The target is HigA-family addiction module antidote protein from Gammaproteobacteria.

Target sequence: MNITKRKPFSPGEILVEEFLEPLNLTHAQLADRIKIPHSLMNDIINNRHEINSDIAIRLGKVFGTSAEVWLNLQMKWNLWNDLYESKNSFEYESIKRFEFKPEKLVLSPSF

Starting minibinder sequence: LKLRESFESEEEIRDFFREIGIVAGIPLDEVFKSKTFRRAVLSFGDKDPERAVFFANNFYRRFIEPLQ

Folding the sequences together gives this model.
């Protein structure tokens, strides 16, 4: 996965600018169509609530996309924020990789 | 003209959007000023080709699929 330092498009931004606005849909209309509370829809749009698998499935159904598209948008947003805006970034850099030694790499050749 | 699975260059993205504009009757300056086009190009430049495909196919679905 390639994560740039440039802040990615937020899931809420994409939902509003690529779907709601071009289709002339309100937050309430979308919330009603996918059968979630209006307050939850507003929280998703404002990036206060994550797009989980349930929400991703609902969005995929209503917009004719895969659920995975929505999960990937959310995942890249979360990863960027954790890497570049989280107070834990210093701790992440201190985590050391396990050392793996190539022992018995030809242990089971299927010749 | 159909949904894309990949792009190998930014020029392929531009050509795809141009063809959508021609088929759908959208002025090309409006196509290339669209947020969707700019997001596709930016995503490709960020080495995120799957996201570039997502934006390009969203444009296709918006403007081409209603014609079919």
């Amino acid at each position: 996965m390639n994560i740039t330092k440039r802040k990615p498009f937020s899931p809420g931004e994409i939902l509003v600018e690529e779907f709601l606005e071009p289709l002339n849909l309100t937050h309430a209309q979308l919330a009603d169509r996918i059968k979630i509370p209006h307050s939850l829809m507003n929280d998703i749009i404002n990036n206060r609530h994550e797009i989980n698998s349930d929400i991703a499935i609902r969005l995929g159904k209503v917009f004719g996309t895969s659920a995975e598209v929505w999960l990937n948008l959310q995942m890249k947003w979360n990863l960027w924020n954790d890497l570049y805006e989280s107070k834990n970034s210093f701790e992440y850099e201190s985590i050391k990789r396990f050392e793996f030694k190539p022992e018995k790499l030809v242990l089971s050749p299927s010749f | 003209l159909k949904l894309r699975e990949s792009f190998e260059s930014e020029e392929e993205i531009r050509d795809f959007f141009r063809e959508i504009g021609i088929v759908a009757g959208i002025p090309l300056d409006e196509v290339f000023k669209s947020k969707t086009f700019r997001r596709a190009v930016l995503s490709f430049g960020d080495k995120d080709p799957e996201r570039a495909v997502f934006f390009a196919n969203n444009f296709y679905r918006r403007f081409i699929e209603p014609l079919q």

All structures and binding outcomes here are computed predictions, not laboratory measurements.

## Mutant 1

How do the binder edits Lys47Arg and Asp48Asn affect recognition of the target?

Predicted recognition suffers, so the starting design remains the running best. In a binder loop, Lys47 has no lasting contact, while Asp48 forms a salt bridge with target Lys76. Losing that charge may hurt, but the mutant cannot be placed reliably.

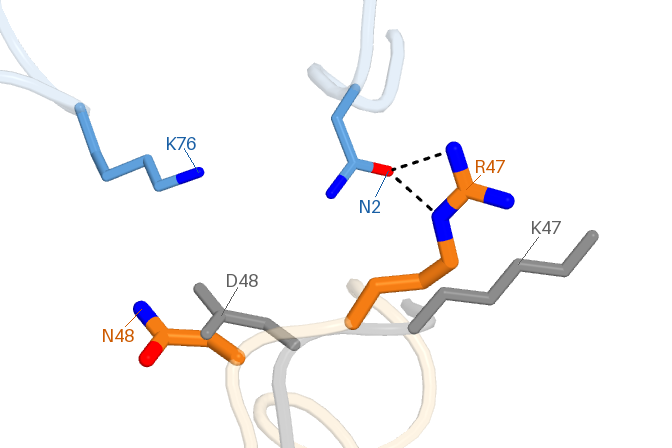
Asp48Asn and Lys47Arg beside target Asn2 and Lys76, with old side chains gray, new ones orange and target residues blue. In every panel, a dashed line is a polar contact in that particular model; some don't hold up in repeat predictions, and the text doesn't count them.

## Mutant 2

Do Glu50Leu and Arg51Leu raise, lower or preserve binding?

They sharply lower predicted binding. On binder helix 4, Glu50 has no regular partner, and Arg51 lies against target Leu73 and Lys76. The mutant's position is uncertain, so contacts cannot explain the loss.

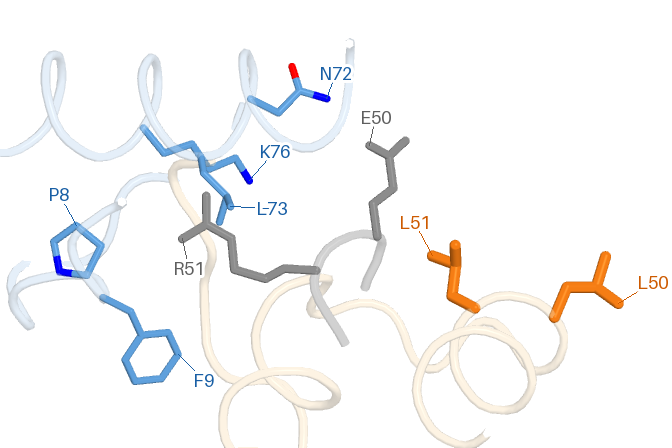
Arg51Leu and Glu50Leu overlaid on the earlier pose, near target Asn72, Leu73 and Lys76.

## Mutant 3

Good or bad for binding: Leu42Met, Arg51Thr and Phe54Met?

Very good, by prediction, and all three enter the running best. Binder Met42, on helix 3, still meets target Arg6 and Phe9. Binder Thr51 removes a positive charge beside target Lys76, plausibly easing repulsion. Binder Met54 keeps target Phe19 and Val69, trading Ile14 and Leu73 for Thr65. Binder Glu50 gains a hydrogen bond to target Ser66, although binder Asn58 and Arg62 lose bonds to target Glu18. No edit can be credited alone.

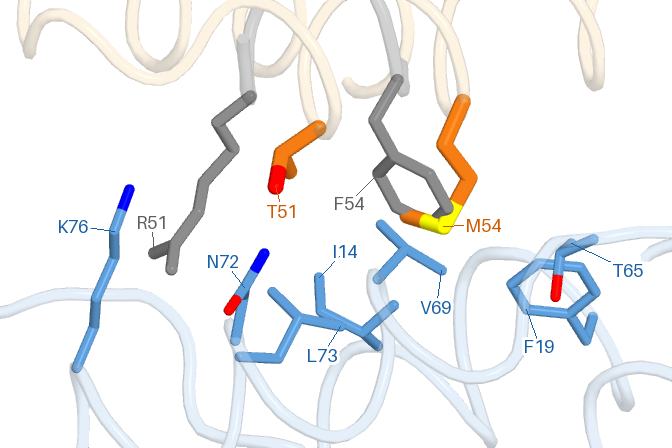
Phe54Met and Arg51Thr with target Phe19, Thr65, Val69, Leu73 and Lys76.

## Mutant 4

Are Arg39Pro and Asp46Glu a gain-of-affinity pair?

No, predicted affinity falls steeply, with no dependable pose. On binder helix 3, Arg39 bridges target Glu13, Glu17 and Glu18, while binder Asp46 pairs with target Arg6. Proline lacks arginine's charge and probably distorts the helix.

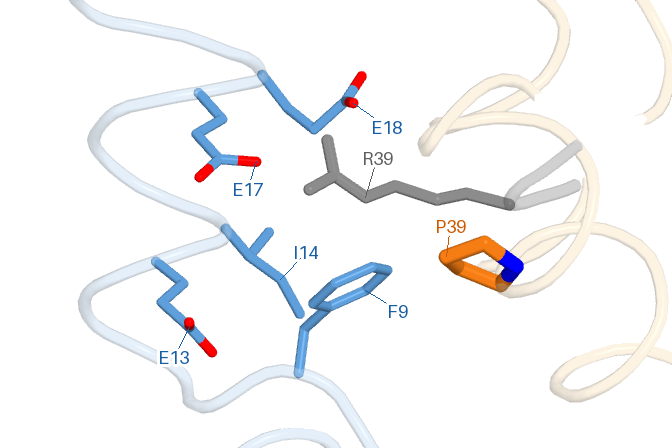
Arg39Pro with target Glu13, Glu17 and Glu18.

## Mutant 5

What do Val23Arg, Asp48Asn and Glu50Ile do to recognition?

Predicted recognition looks essentially the same, and the running best stands. Binder position 23, on helix 1, stays unengaged. Binder Asn48 trades the salt bridge with target Lys76 for a hydrogen bond to target Asn72, which binder Thr51 also reaches. Binder Ile50 loses target Ser66 but keeps Val69. Gains may offset losses.

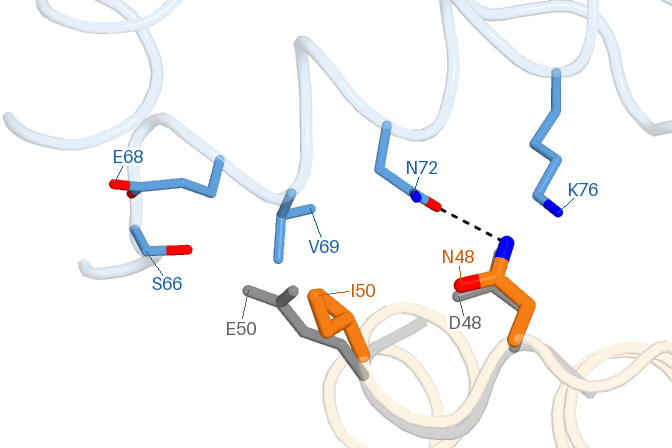
Glu50Ile and Asp48Asn with target Ser66, Val69, Asn72 and Lys76.

## Mutant 6

Is binding raised, lowered or preserved by Arg39Asn and Asp48Gln?

It is predicted to be lowered. Binder Asn39 retains only target Phe9, and binder Gln48 leaves target Lys76 for Met1 and Asn72. The binder shifts, and its Asp46 loses target Arg6. The missing salt bridges are a likely cause.

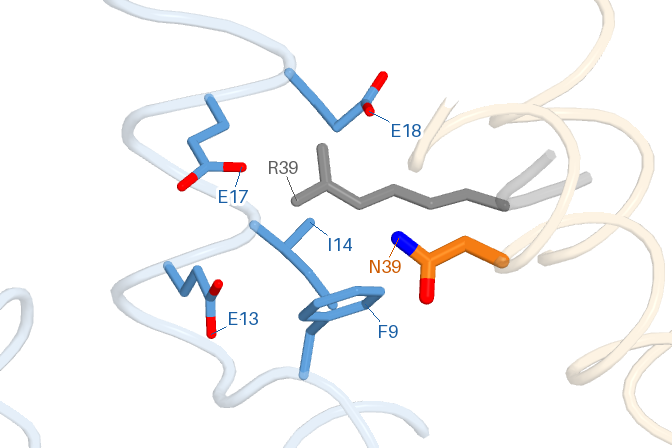
Arg39Asn with target Phe9, Glu13, Glu17 and Glu18.

## Mutant 7

Are Lys35Arg and Asp46Glu good or bad for binding?

Bad, by prediction. Binder Arg35, on helix 3, keeps the salt bridge to target Glu17 and adds Glu21, while binder Glu46 still pairs with target Arg6. These contacts do not explain the decline.

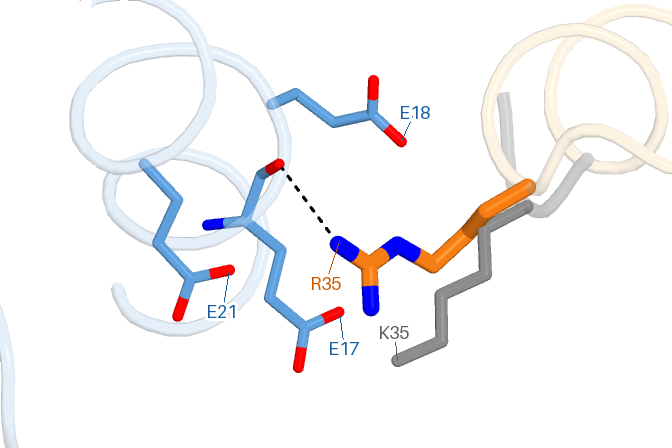
Lys35Arg with target Glu17, Glu18 and Glu21.

## Mutant 8

Do Arg39Gln, Asp46Asn and Asp48Met increase affinity?

No, predicted affinity drops greatly, and the binder's placement is unclear. The edits neutralise the partners of the target's glutamate cluster, Arg6 and Lys76 respectively, suggesting that these charge pairs matter collectively.

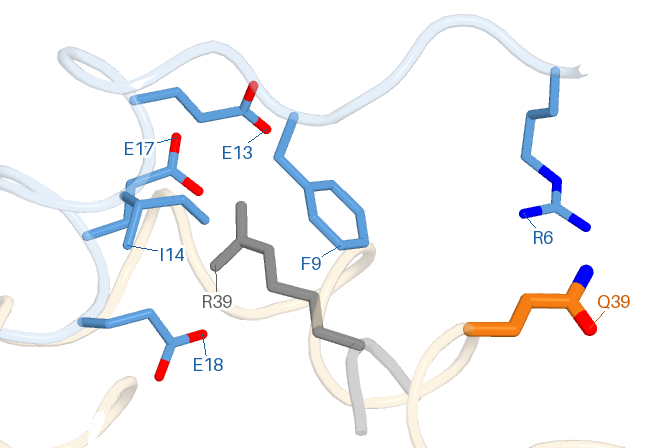
Arg39Gln overlaid on the earlier pose, with target Glu13, Glu17 and Glu18.

## Mutant 9

How does recognition respond to Lys35His, Arg39Lys and Asn58Arg?

Predicted recognition suffers badly, leaving no trustworthy pose. Beforehand, binder Lys35 pairs with target Glu17, and binder Asn58, on helix 4, hydrogen-bonds to target Glu18's backbone. Binder Lys39 stays positive but may not span the glutamates as arginine's broad tip does; any of the edits could be responsible.

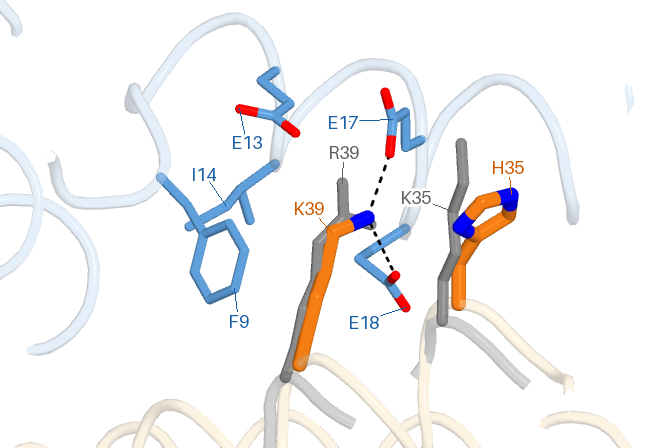
Arg39Lys and Lys35His with target Glu13, Glu17 and Glu18.

## Mutant 10

Will Thr36Glu and Asp46Ala raise, lower or preserve binding?

They lower predicted binding greatly, and no clear pose emerges. Binder Thr36, on helix 3, hydrogen-bonds to target Glu18, which would probably repel a glutamate. Binder Ala46 cannot keep the salt bridge to target Arg6.

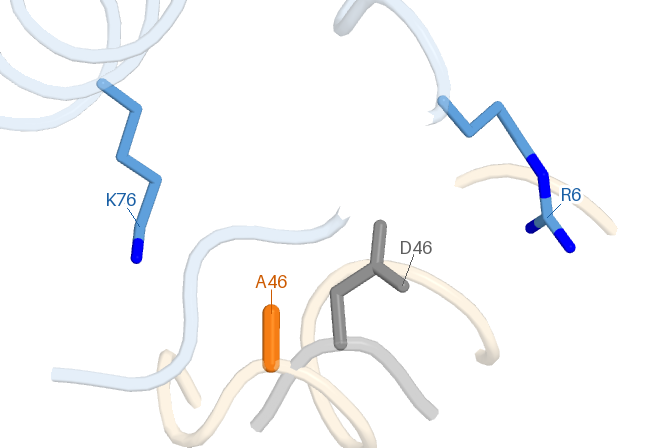
Asp46Ala with target Arg6 and Lys76.

## Mutant 11

Good or bad for binding: Asp46Gln and Glu50Asn?

Bad, as modelled. Binder Gln46 loses the salt bridge to target Arg6, while binder Asn50 loses target Ser66 and only grazes Val69. The pose shifts, perhaps because both anchors loosen together.

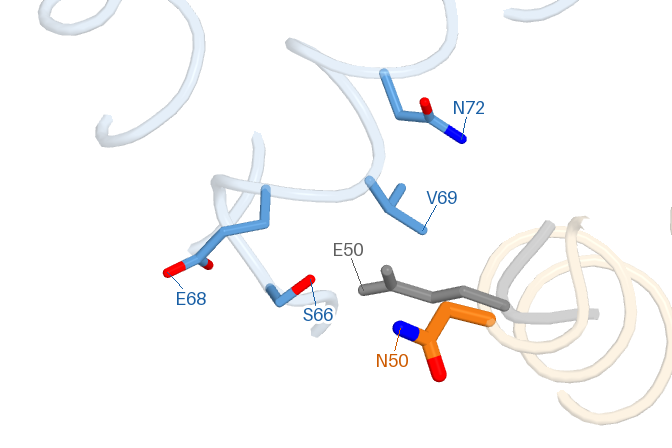
Glu50Asn with target Ser66 and Val69.

## Mutant 12

Do Met54Arg and Phe55Pro bring a gain in affinity?

No, computed affinity plunges, and the pose is unresolved. Binder Met54 rests against target Phe19, Thr65 and Val69, and binder Phe55 against target Phe9, Ile14 and Glu18. Charge probably suits this largely hydrophobic patch poorly, and proline may disrupt binder helix 4.

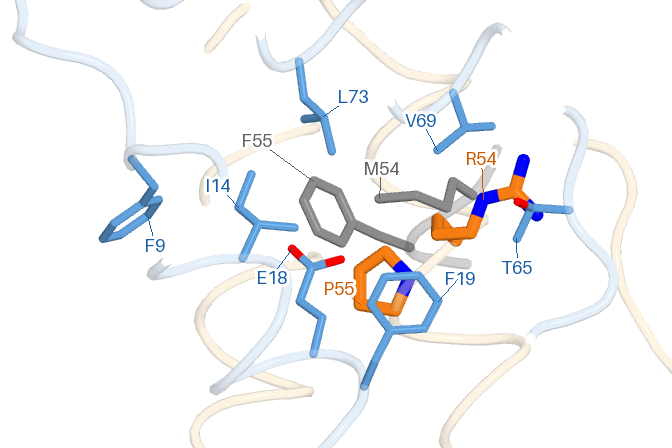
Met54Arg and Phe55Pro with target Phe9, Ile14, Phe19 and Val69.

## Mutant 13

What effect do Lys47Arg, Met54Val and Phe55Arg have on recognition?

Predicted recognition suffers severely. Binder Arg47 merely brushes target Asn2 and Thr4, and the shorter binder Val54 loses target Thr65. Binder Arg55 exchanges target Phe9 and Ile14 for salt bridges to Glu17 and Glu18, while binder Lys35 loses its own bridge. The new charge pairs apparently cannot replace what is lost.

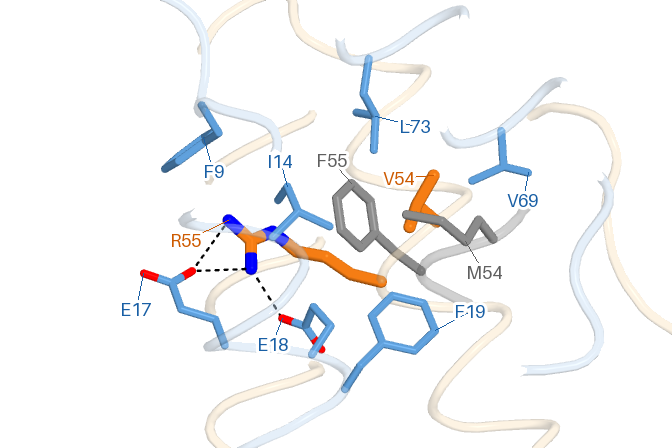
Phe55Arg and Met54Val with target Phe9, Ile14, Glu17, Glu18 and Phe19.

## Mutant 14

Do Arg39Tyr and Met42Ser strengthen, weaken or preserve binding?

They greatly weaken predicted binding. Binder Tyr39 preserves arginine's packing and hydrogen-bonds to target Glu17, but forms no salt bridges. The small binder Ser42 loses target Arg6 and Phe9, and binder Asp46 also loses its bridge. Lost charge pairing and lost packing may both contribute.

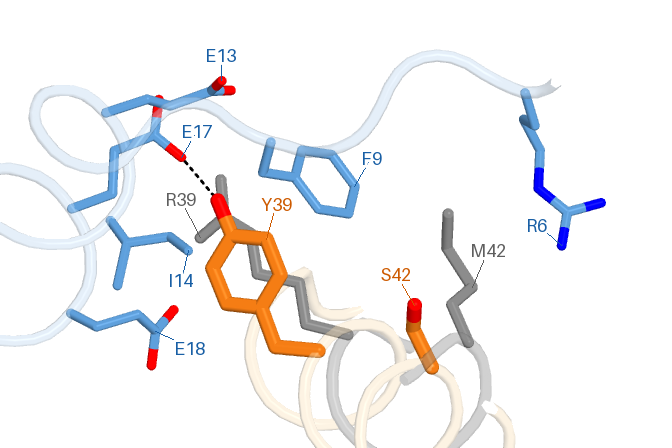
Arg39Tyr and Met42Ser with target Arg6, Phe9, Glu13, Glu17 and Glu18.

## Mutant 15

Are Ser6Asn and Pro49Tyr good or bad for binding?

Good, by prediction, and both join the running best. Neither binder position, 6 in a loop or 49 on helix 4, steadily touches the target before or after. Binder Asp46 gains a backbone-to-backbone hydrogen bond with target Asn2, while binder Asp48 loses packing against target Lys76. The benefit may be indirect.

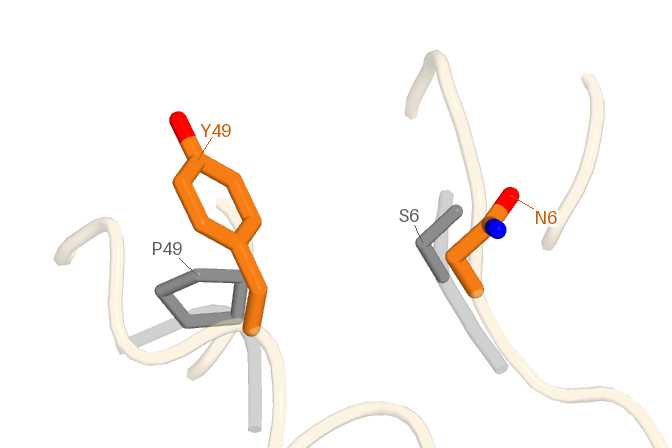
Ser6Asn and Pro49Tyr, with no target residue near enough to draw.

## Mutant 16

Are Gly45Leu and Glu50His a gain-of-affinity combination?

No, predicted affinity falls sharply. On binder helix 3, Leu45 loses glycine's faint contact with target Asn2. Binder His50 loses the hydrogen bond to target Ser66 and only skims Val69 and Asn72. Mutant 5 tolerates losing that bond, so it is probably not the whole explanation.

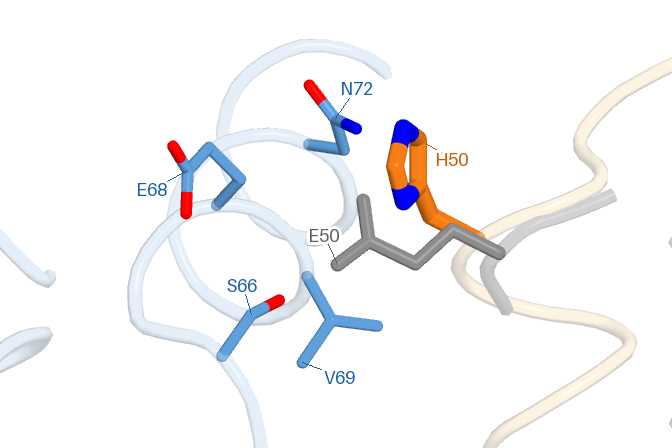
Glu50His with target Ser66, Val69 and Asn72.

## Mutant 17

How do Leu1Gln and Met42Asp affect recognition?

Predicted recognition improves, and both enter the running best. Binder position 1, in a loop, remains unengaged. Binder Asp42 gives up target Phe9 but adds a salt bridge to Arg6, a plausible source of the gain. Binder Lys35 and Arg38 now meet target Phe9 as binder Phe55 leaves it, and Lys35 also bridges target Glu13.

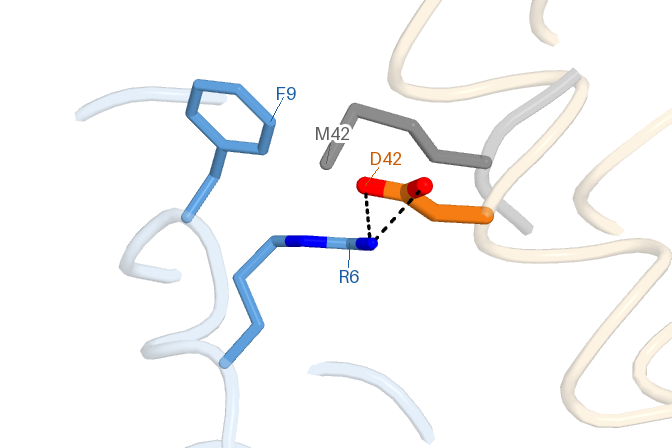
Met42Asp with target Arg6 and Phe9.

## What the target wants

Mutant 17 is the overall best, predicted to bind far better than the start. It carries Leu1Gln, Ser6Asn, Leu42Asp, Pro49Tyr, Arg51Thr and Phe54Met.

Final sequence: QKLRENFESEEEIRDFFREIGIVAGIPLDEVFKSKTFRRAVDSFGDKDYETAVMFANNFYRRFIEPLQ

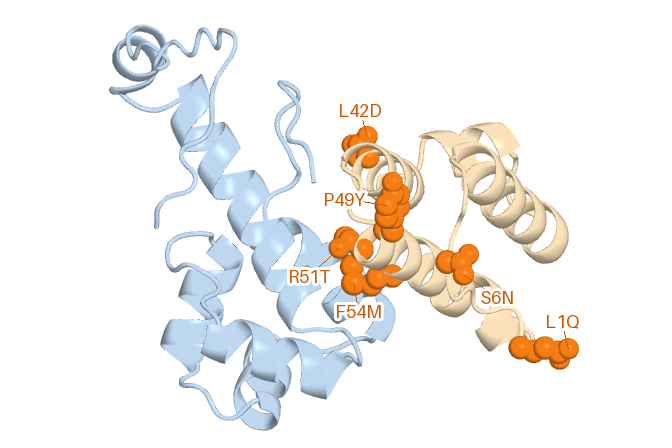
The final complex, with the target pale blue, the binder pale orange and side chains changed from the start as orange spheres.

The predictions favor matched charges around a hydrophobic centre. Binder Lys35 and Arg39 supply positive charge to the target's cluster of Glu13, Glu17 and Glu18, while neutral binder Thr36 and Asn58 hydrogen-bond there. Every mutant replacing Arg39 fares worse, though each carries other edits. The target's basic residues favor aspartates: binder Asp42 ends up paired with target Arg6, and binder Asp46 and Asp48 with target Lys76.

Hydrophobic binder Met54 and Phe55 suit target Ile14, Phe19 and Val69. Nearby, the predictions favor a small, neutral binder Thr51 and a residue at binder position 50 that stays against target Val69, as glutamate does while also bonding to target Ser66.

They disfavor designs that put proline within the contacting helical stretches, place arginine on the hydrophobic patch, set an acid against target Glu18 or remove several salt bridges together. Because edits always come in groups, each single-position preference remains an inference.